Reshaping a minibinder against a Longimicrobium protein

A lone tyrosine stands among the methionine, valine and leucine side chains of the strands that form this binding site. The target is a TIGR03067 domain-containing protein from Longimicrobium, possibly just one domain of it, and the binder is an 88-residue miniprotein.

Target sequence: MPDRASAMLRALAGNWRLDPARPELEAVFGDVALTITPGGEVLYAMRDGSAAVELHAVVVIENGRAWMDAGGGEMSPLVLTDDGFLLMDEGEAQAAFVRAR

Starting binder: MREEFFRLIVKLLRSIDFSDEGQVLDLRELVVKTFGLDLDKPDERFKVKFTVGDHVYWIYFEGNDMVITKDGEEVHRIEAEELKEYLQ

This is the structural model for those sequences.
């Protein structure tokens, strides 16, 4: 049987962009994208003109829950909804992503 | 990361003089706040890349030191404990 953590990583894997149906998210989080590999590596990237930031992180899975861990003080919870949204909590705000092609 | 913090860091990097400790400490304070870094437990997994104009900056921990490189060249290094004292 496949490992539950591996199955969760495969479900999270992909390219994600902020939900375009919620334009207020870009005002808070910027033009951000996530790339998640099946091995749980994360590239968090934001671009604005000629400026960009790239943050490397990993997916941590524990007790059936997932987080993005970038080596800071707190990990960001990740929730994949039945409707196919990836939700990421960042402080009091929550980003909502959809799969990019 | 909030878009407003990204813009503030970019603004600082665009004009920074790394020989001016005050400017570098301002940048480091903003990075610590933006990424929620724990200076009591520096984590070498933390590594962030900023591209600003034609320049690439890396900010990361190497052991107990917080390091900044510009275009592949180390331009500033401070012990996490020393940085913590400045930010108090």
């Amino acid at each position: 049987m496949p490992d539950r953590a591996s199955a969760m990583l495969r479900a999270l894997a992909g390219n994600w962009r902020l939900d375009p149906a919620r334009p207020e998210l870009e005002a808070v989080f910027g033009d951000v994208a996530l790339t998640i590999t099946p091995g749980g590596e994360v590239l968090y990237a934001m671009r604005d003109g000629s400026a960009a930031v790239e943050l490397h992180a990993v997916v941590v899975i524990e007790n059936g829950r997932a987080w993005m861990d970038a080596g800071g003080g707190e990990m960001s919870p990740l929730v994949l909804t039945d409707d196919g949204f990836l939700l990421m909590d960042e402080g009091e705000a929550q980003a909502a992503f959809v799969r990019a092609r | 990361m909030r878009e407003e913090f990204f813009r503030l860091i970019v603004k600082l990097l665009r004009s920074i003089d790394f020989s001016d400790e005050g400017q570098v400490l301002d940048l480091r304070e903003l990075v610590v706040k933006t990424f929620g870094l724990d200076l009591d437990k520096p984590d070498e997994r933390f590594k962030v890349k900023f591209t600003v104009g034609d320049h690439v900056y890396w900010i990361y921990f190497e052991g107990n030191d917080m390091v900044i490189t510009k275009d592949g060249e180390e331009v500033h290094r401070i012990e996490a404990e020393e940085l913590k004292e400045y930010l108090q």

Nothing here is measured in a lab: every structure is computed, and every effect is judged from the modelled interface.

The starting binder lays its first helix against the target's M46 and V53, and pairs its first strand with the target's A52 to E54. Each step applies swaps to the current lead, the best design so far, and is compared with it. Swaps always name binder residues.

Q: What does V48T+K49I+F50W do to the binder's first strand?

A: It is predicted to destabilize the complex. Binder V48 rests against target L55, which the more polar threonine only grazes. I49 keeps the backbone hydrogen bond to target E54 but loses the side-chain contact, while W50 still meets target V53. Thinner packing along the strand may be the cost.

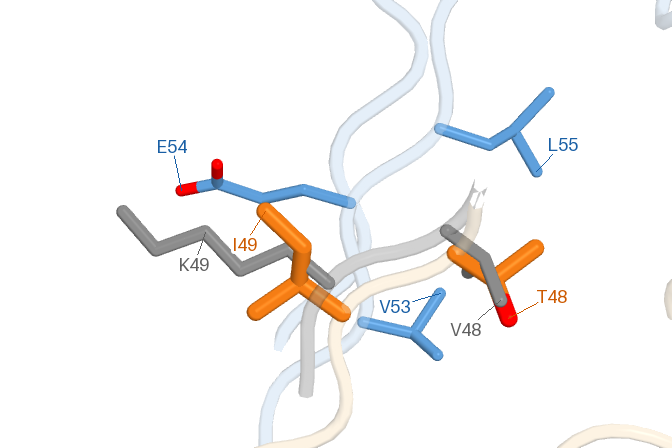
K49I and V48T beside target V53, E54 and L55, with old side chains gray, new ones orange and target residues blue. These views use one predicted model apiece and draw its polar contacts as dashes; the discussion ignores those that don't recur across predictions.

Q: How does E3S+F6E fare in the first helix?

A: Predicted binding is reduced. S3 removes a negative charge near target D48, which ought to help. But binder F6 lies across target M46, D48, A51, A52 and V53, and glutamate gives up D48 and both alanines, despite hydrogen bonding to target Y44. A charge probably suits this largely nonpolar patch poorly.

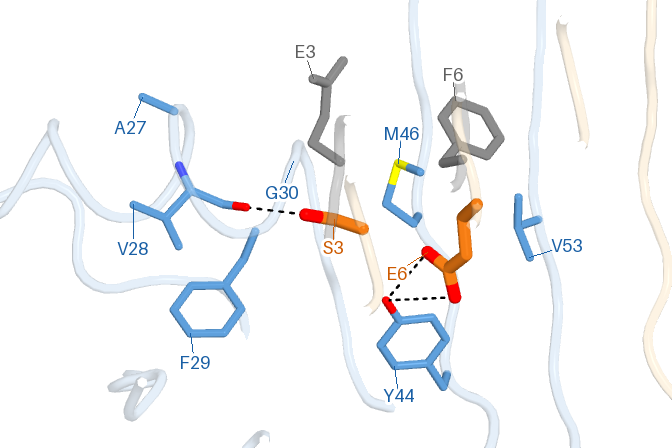
F6E and E3S with target V28, F29, Y44, M46 and V53.

Q: What follows from M1V+F6L+F50Y?

A: Predicted binding is sharply reduced. L6 touches only target Y44, leaving the phenylalanine's patch, and V1 loses the methionine's packing with target Y44, M46 and V53. Y50 still reaches target V53, so the damage seems to lie at the binder's N-terminal end.

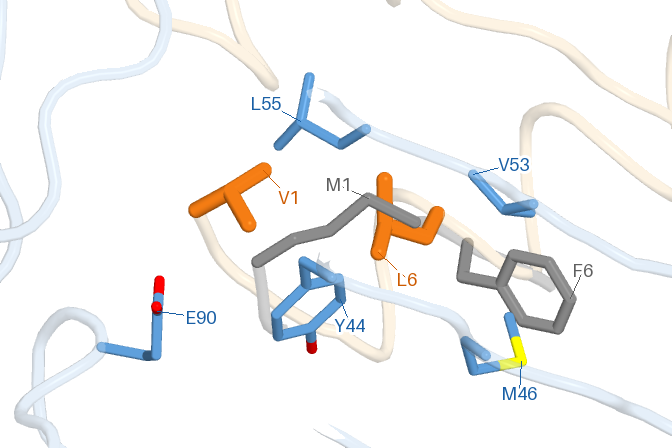
M1V and F6L near target Y44, M46, V53 and E90, with the old binder laid onto the new pose.

Q: And F6I+K49M+T51M?

A: This set is predicted to destabilize the complex severely. Both methionines preserve the strand pairing, but I6 retains only target M46, and binder M1 slips off target Y44 and V53. A branched aliphatic side chain apparently cannot cover what the flat ring does.

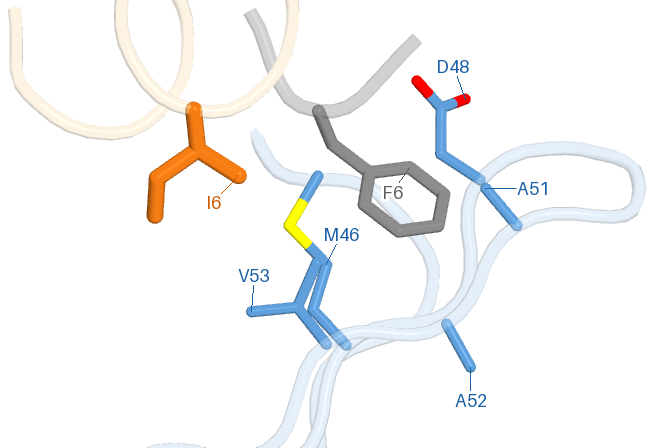
F6I against target M46, D48, A51, A52 and V53.

Q: What comes of M1Y+E3M+V10Y?

A: The result is reduced predicted binding. M3 and Y10 both gain target neighbors, but Y1 moves to target E92 and A93, and position 3 loses its backbone hydrogen bond to target V28. Binder F6 also parts from target D48, A51 and A52, perhaps crowded out by the larger side chains.

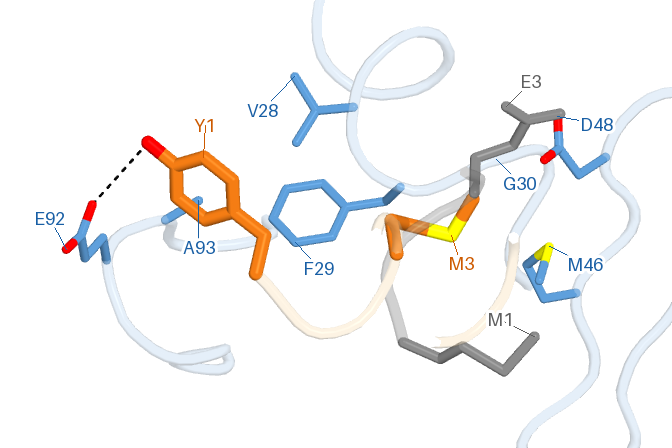
E3M and M1Y among target V28, F29, M46, D48, E92 and A93.

Q: How does the complex respond to F6N+L37S+K49Y?

A: It is predicted to be greatly destabilized. The variant cannot be placed reliably, so its contacts are unknown. Exchanging the ring at binder position 6 for a small polar amide is a plausible cause, though either other swap could contribute.

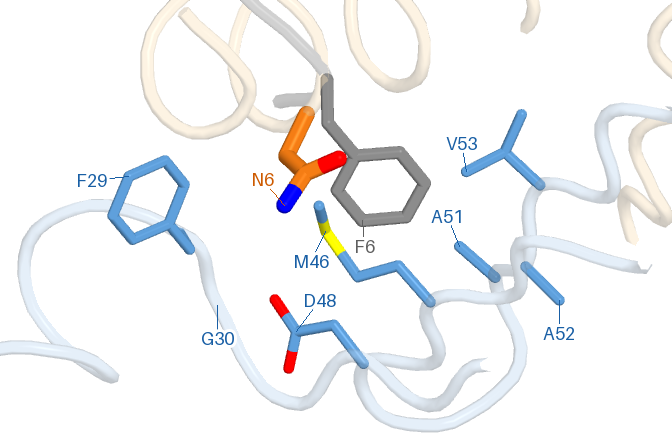
F6N near target M46, A51 and V53, with the variant laid onto the earlier design's pose.

Q: What about a pair of methionines, F6M+V48M?

A: Predicted binding is much reduced. M48 keeps the valine's contact with target L55. M6 holds target M46 and V53 but misses D48, A51 and A52, and binder F46 leaves target G71. Hydrophobicity alone does not seem enough at position 6.

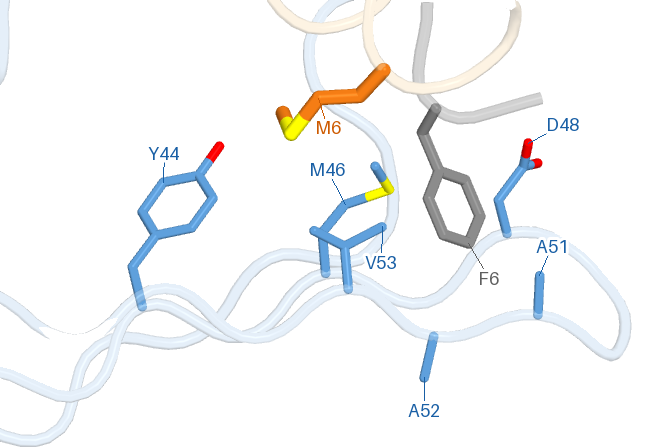
F6M facing target M46, D48, A51, A52 and V53.

Q: What is the effect of F6Y+K47R?

A: The pair is predicted to destabilize the complex. R47 makes fuller contact with target H56 than lysine does, but Y6 trades target D48, A51 and A52 for Y44. Binder E3 also loses its backbone bond to target V28. The added hydroxyl may force the ring and its helix to shift.

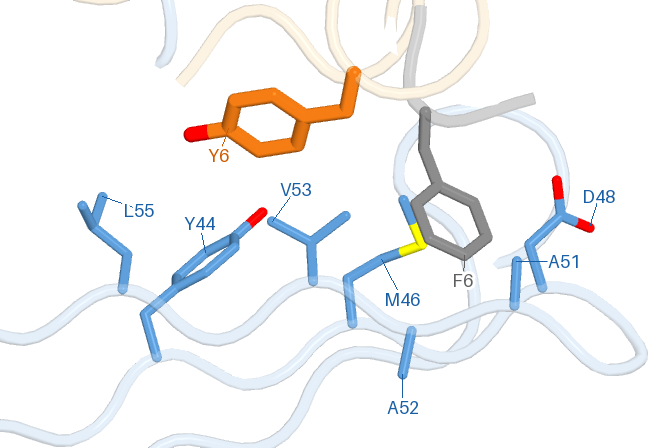
F6Y with target Y44, M46, A51 and V53.

Q: Where does R2F+E3K+Y86L take the design?

A: Predicted binding is improved, and this becomes the current lead. Binder R2 only brushes the target, whereas F2 settles against its V28, F29 and A93. K3 keeps the backbone bond to target V28, removes the like charge near D48 and forms a salt bridge with E26. Position 86 has no lasting contact before or after. Better packing and charge matching are both plausible explanations.

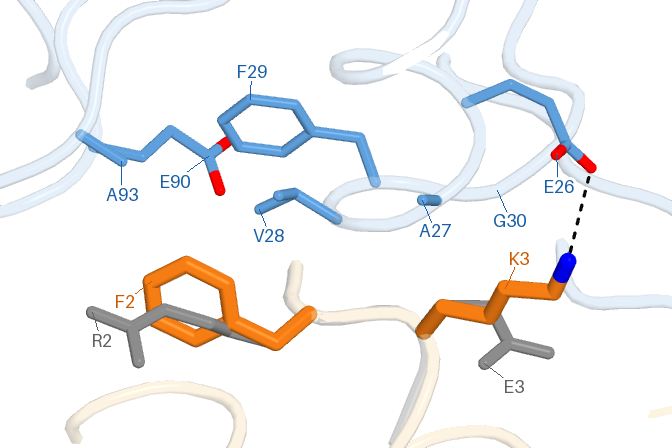
E3K and R2F beside target E26, V28, F29 and A93.

Q: What happens with K3F+F50L?

A: Predicted binding is heavily reduced. F3 gives up the salt bridge and backbone bond, and lies against target F29, Y44 and E90. It may displace binder M1, which loses target Y44 and V53. Meanwhile the smaller L50 hardly reaches target V53.

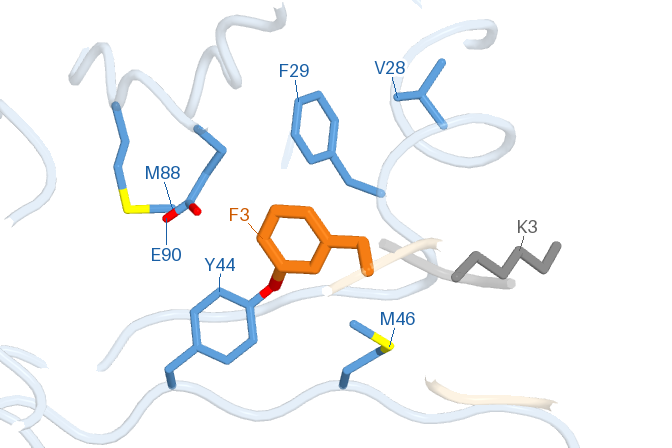
K3F near target F29, Y44 and E90, with the old binder laid onto the new pose.

Q: How does V10M+F46L compare?

A: It is predicted to destabilize the complex strongly. M10 adds target A52 to the valine's contact with A51. However, binder F46 spans target L55 and G71, and leucine reaches only G71. Binder M1 again leaves target Y44 and V53, so losses at both ends of the interface may add up.

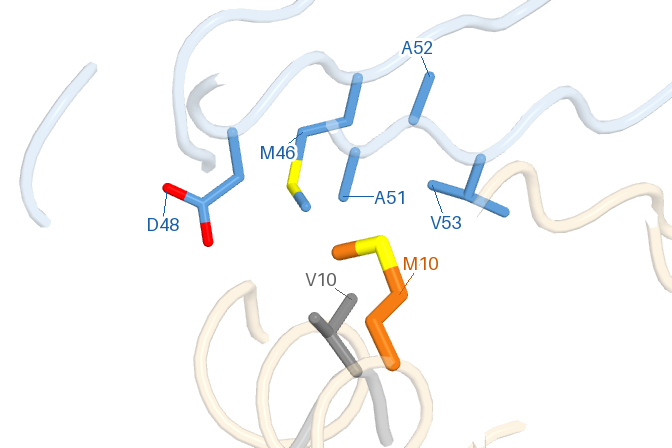
V10M next to target A51, A52 and V53.

Q: What does D43S+R45I do in the loop before the first strand?

A: It is predicted to stabilize the complex, and both swaps join the current lead. S43 touches target G71 as aspartate does. I45 trades arginine's salt bridge with target D69 for packing along D69, A70 and G71. Such small residues leave the backbone accessible, which may suit a compact nonpolar side chain. Removing the binder's aspartate near target D69 could also help.

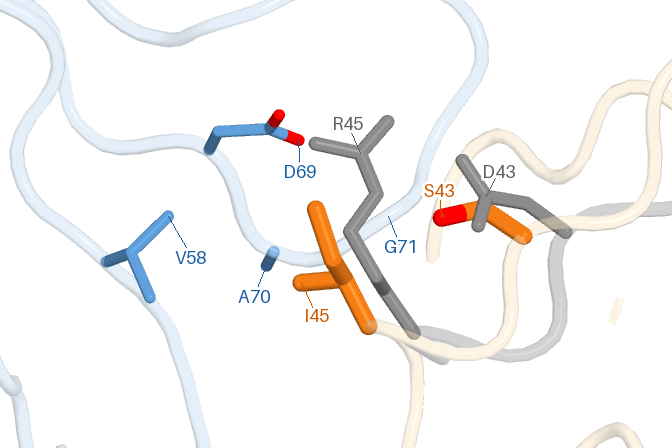
R45I and D43S by target D69, A70 and G71.

Q: What is the outcome of F2R+G36N?

A: Predicted binding is essentially unchanged, so the current lead stays. R2 keeps target V28 but lets go of F29 and A93. N36 preserves the hydrogen bond to target G73, which needs only backbone atoms. The ring at binder position 2 may matter less than its contacts suggest.

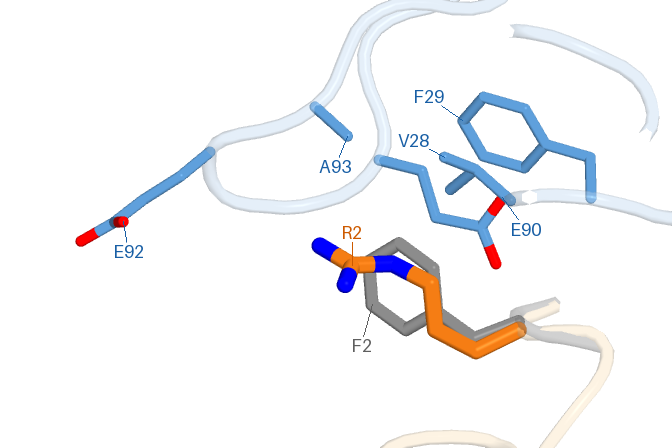
F2R with target V28, F29 and A93.

Q: What does F6Y+L37R bring?

A: A large reduction in predicted binding. Y6 again misses target D48, A51 and A52. Like the leucine before it, R37 only skims the target's glycine loop, while binder F46 loses target G71. Tyrosine's second poor showing suggests that the hydroxyl fits badly.

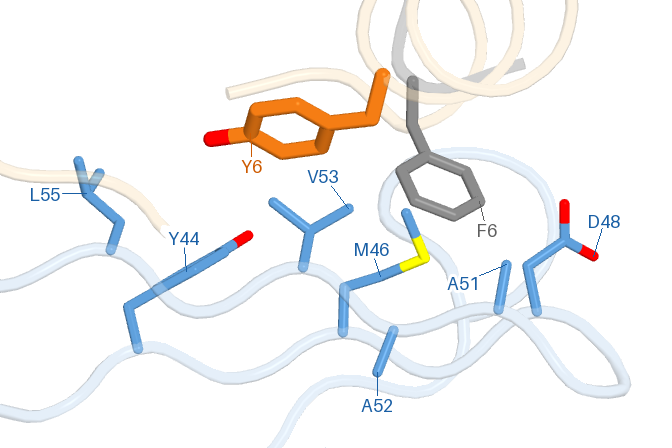
F6Y among target M46, D48, A51, A52 and V53.

Q: And F2R+H55D?

A: Predicted binding stays about level, and neither swap is kept. R2 now only brushes the target, and binder position 55 remains out of steady contact. A backbone hydrogen bond appears between binder G53 and target S50. With F2 again dispensable, K3 looks the likelier source of their shared gain, though it is never tested alone.

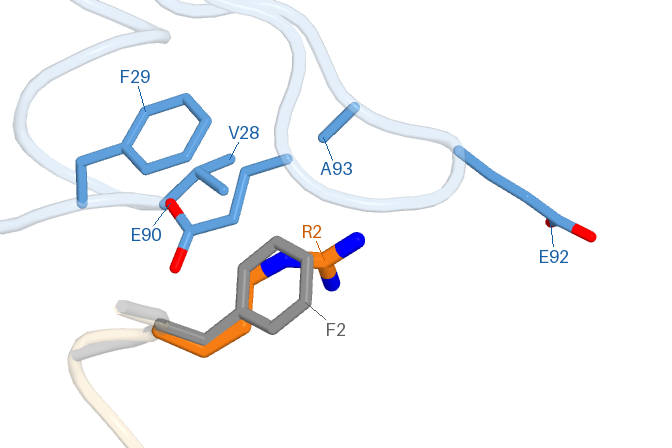
F2R near target V28, F29, E90 and A93.

Q: What results from M1K+K3Y+T51V?

A: The trio is predicted to destabilize the complex. K1 loses the methionine's hold on target Y44, V53 and E90. Y3 touches target V28 and F29 without the backbone bond, and binder F6 slides off target D48, A51 and A52. V51 preserves the strand pairing with target A52, which points suspicion toward the N-terminal swaps.

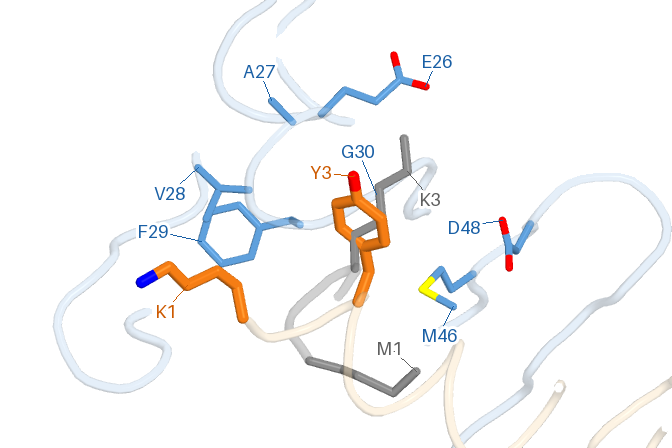
K3Y and M1K with target V28, F29 and M46.

Q: How does L37V+K49E turn out?

A: Predicted binding is reduced. In the current lead, binder K49 forms a salt bridge with target E54. Glutamate keeps the backbone bond but sets two negative charges side by side, a likely penalty. V37 remains marginal, while binder I45 loses target D69 and binder W58 loses target H56.

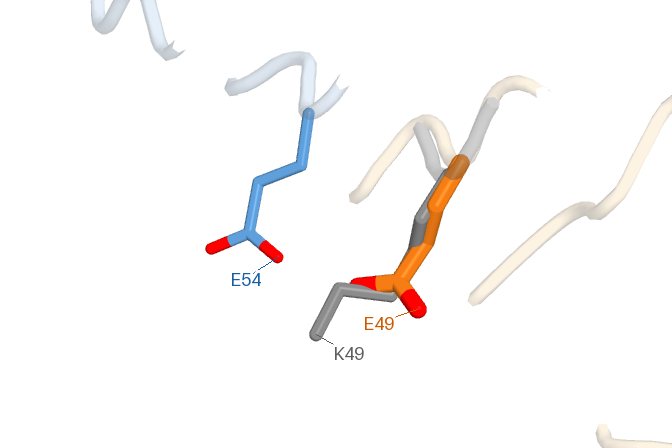
K49E opposite target E54.

Q: What about L37F+K49M?

A: These swaps are predicted to destabilize the complex. M49 keeps its packing and backbone bond with target E54 but cannot form the salt bridge. F37 only grazes the target's glycine loop, and binder S43 and I45 lose contacts there. Either the missing charge or the disturbed loop could be responsible.

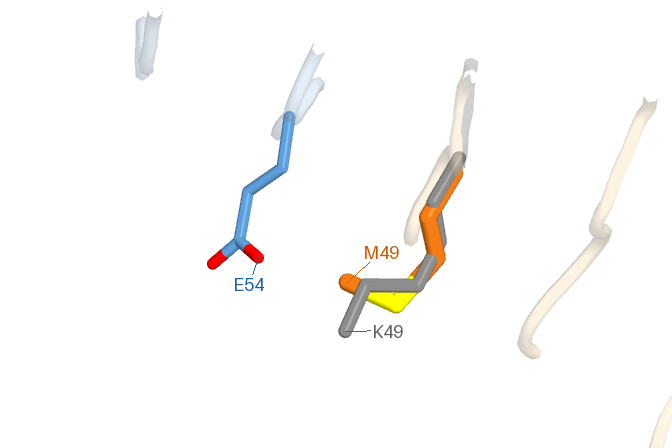
K49M alongside target E54.

The best design overall carries R2F+E3K+D43S+R45I+Y86L. Its interface is modelled with confidence, and its predicted binding is greatly improved over the start.

Final binder: MFKEFFRLIVKLLRSIDFSDEGQVLDLRELVVKTFGLDLDKPSEIFKVKFTVGDHVYWIYFEGNDMVITKDGEEVHRIEAEELKELLQ

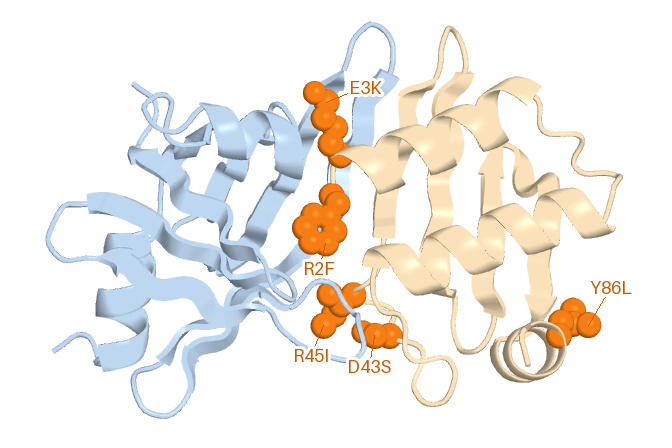
The final complex, with the target pale blue, the binder pale orange and the side chains that differ from the start as orange spheres.

What does this target want? Because the swaps come in groups, each preference is an inference. The predictions favor phenylalanine at binder position 6, covering target M46, D48, A51, A52 and V53, and methionine at position 1, against target Y44 and V53. At position 3 they favor lysine with its backbone bonded to target V28. Its salt bridge to target E26 is absent from the final model, so avoiding negative charge may matter more. Position 2 accepts phenylalanine or arginine.

Along the target's A52 to H56 strand, the predictions favor backbone pairing through binder positions 47, 49 and 51, with lysine at 49 facing target E54. Binder F46 and V48 supply nonpolar cover for target L55, and F50 does so for target V53. Binder S43 with I45 suits the target's D69 to G71 stretch.

The predictions disfavor replacing binder F6, even with tyrosine, as well as aromatic rings at position 3, larger side chains at 10, smaller ones at 46 or 50, and loss of the positive charge at 49.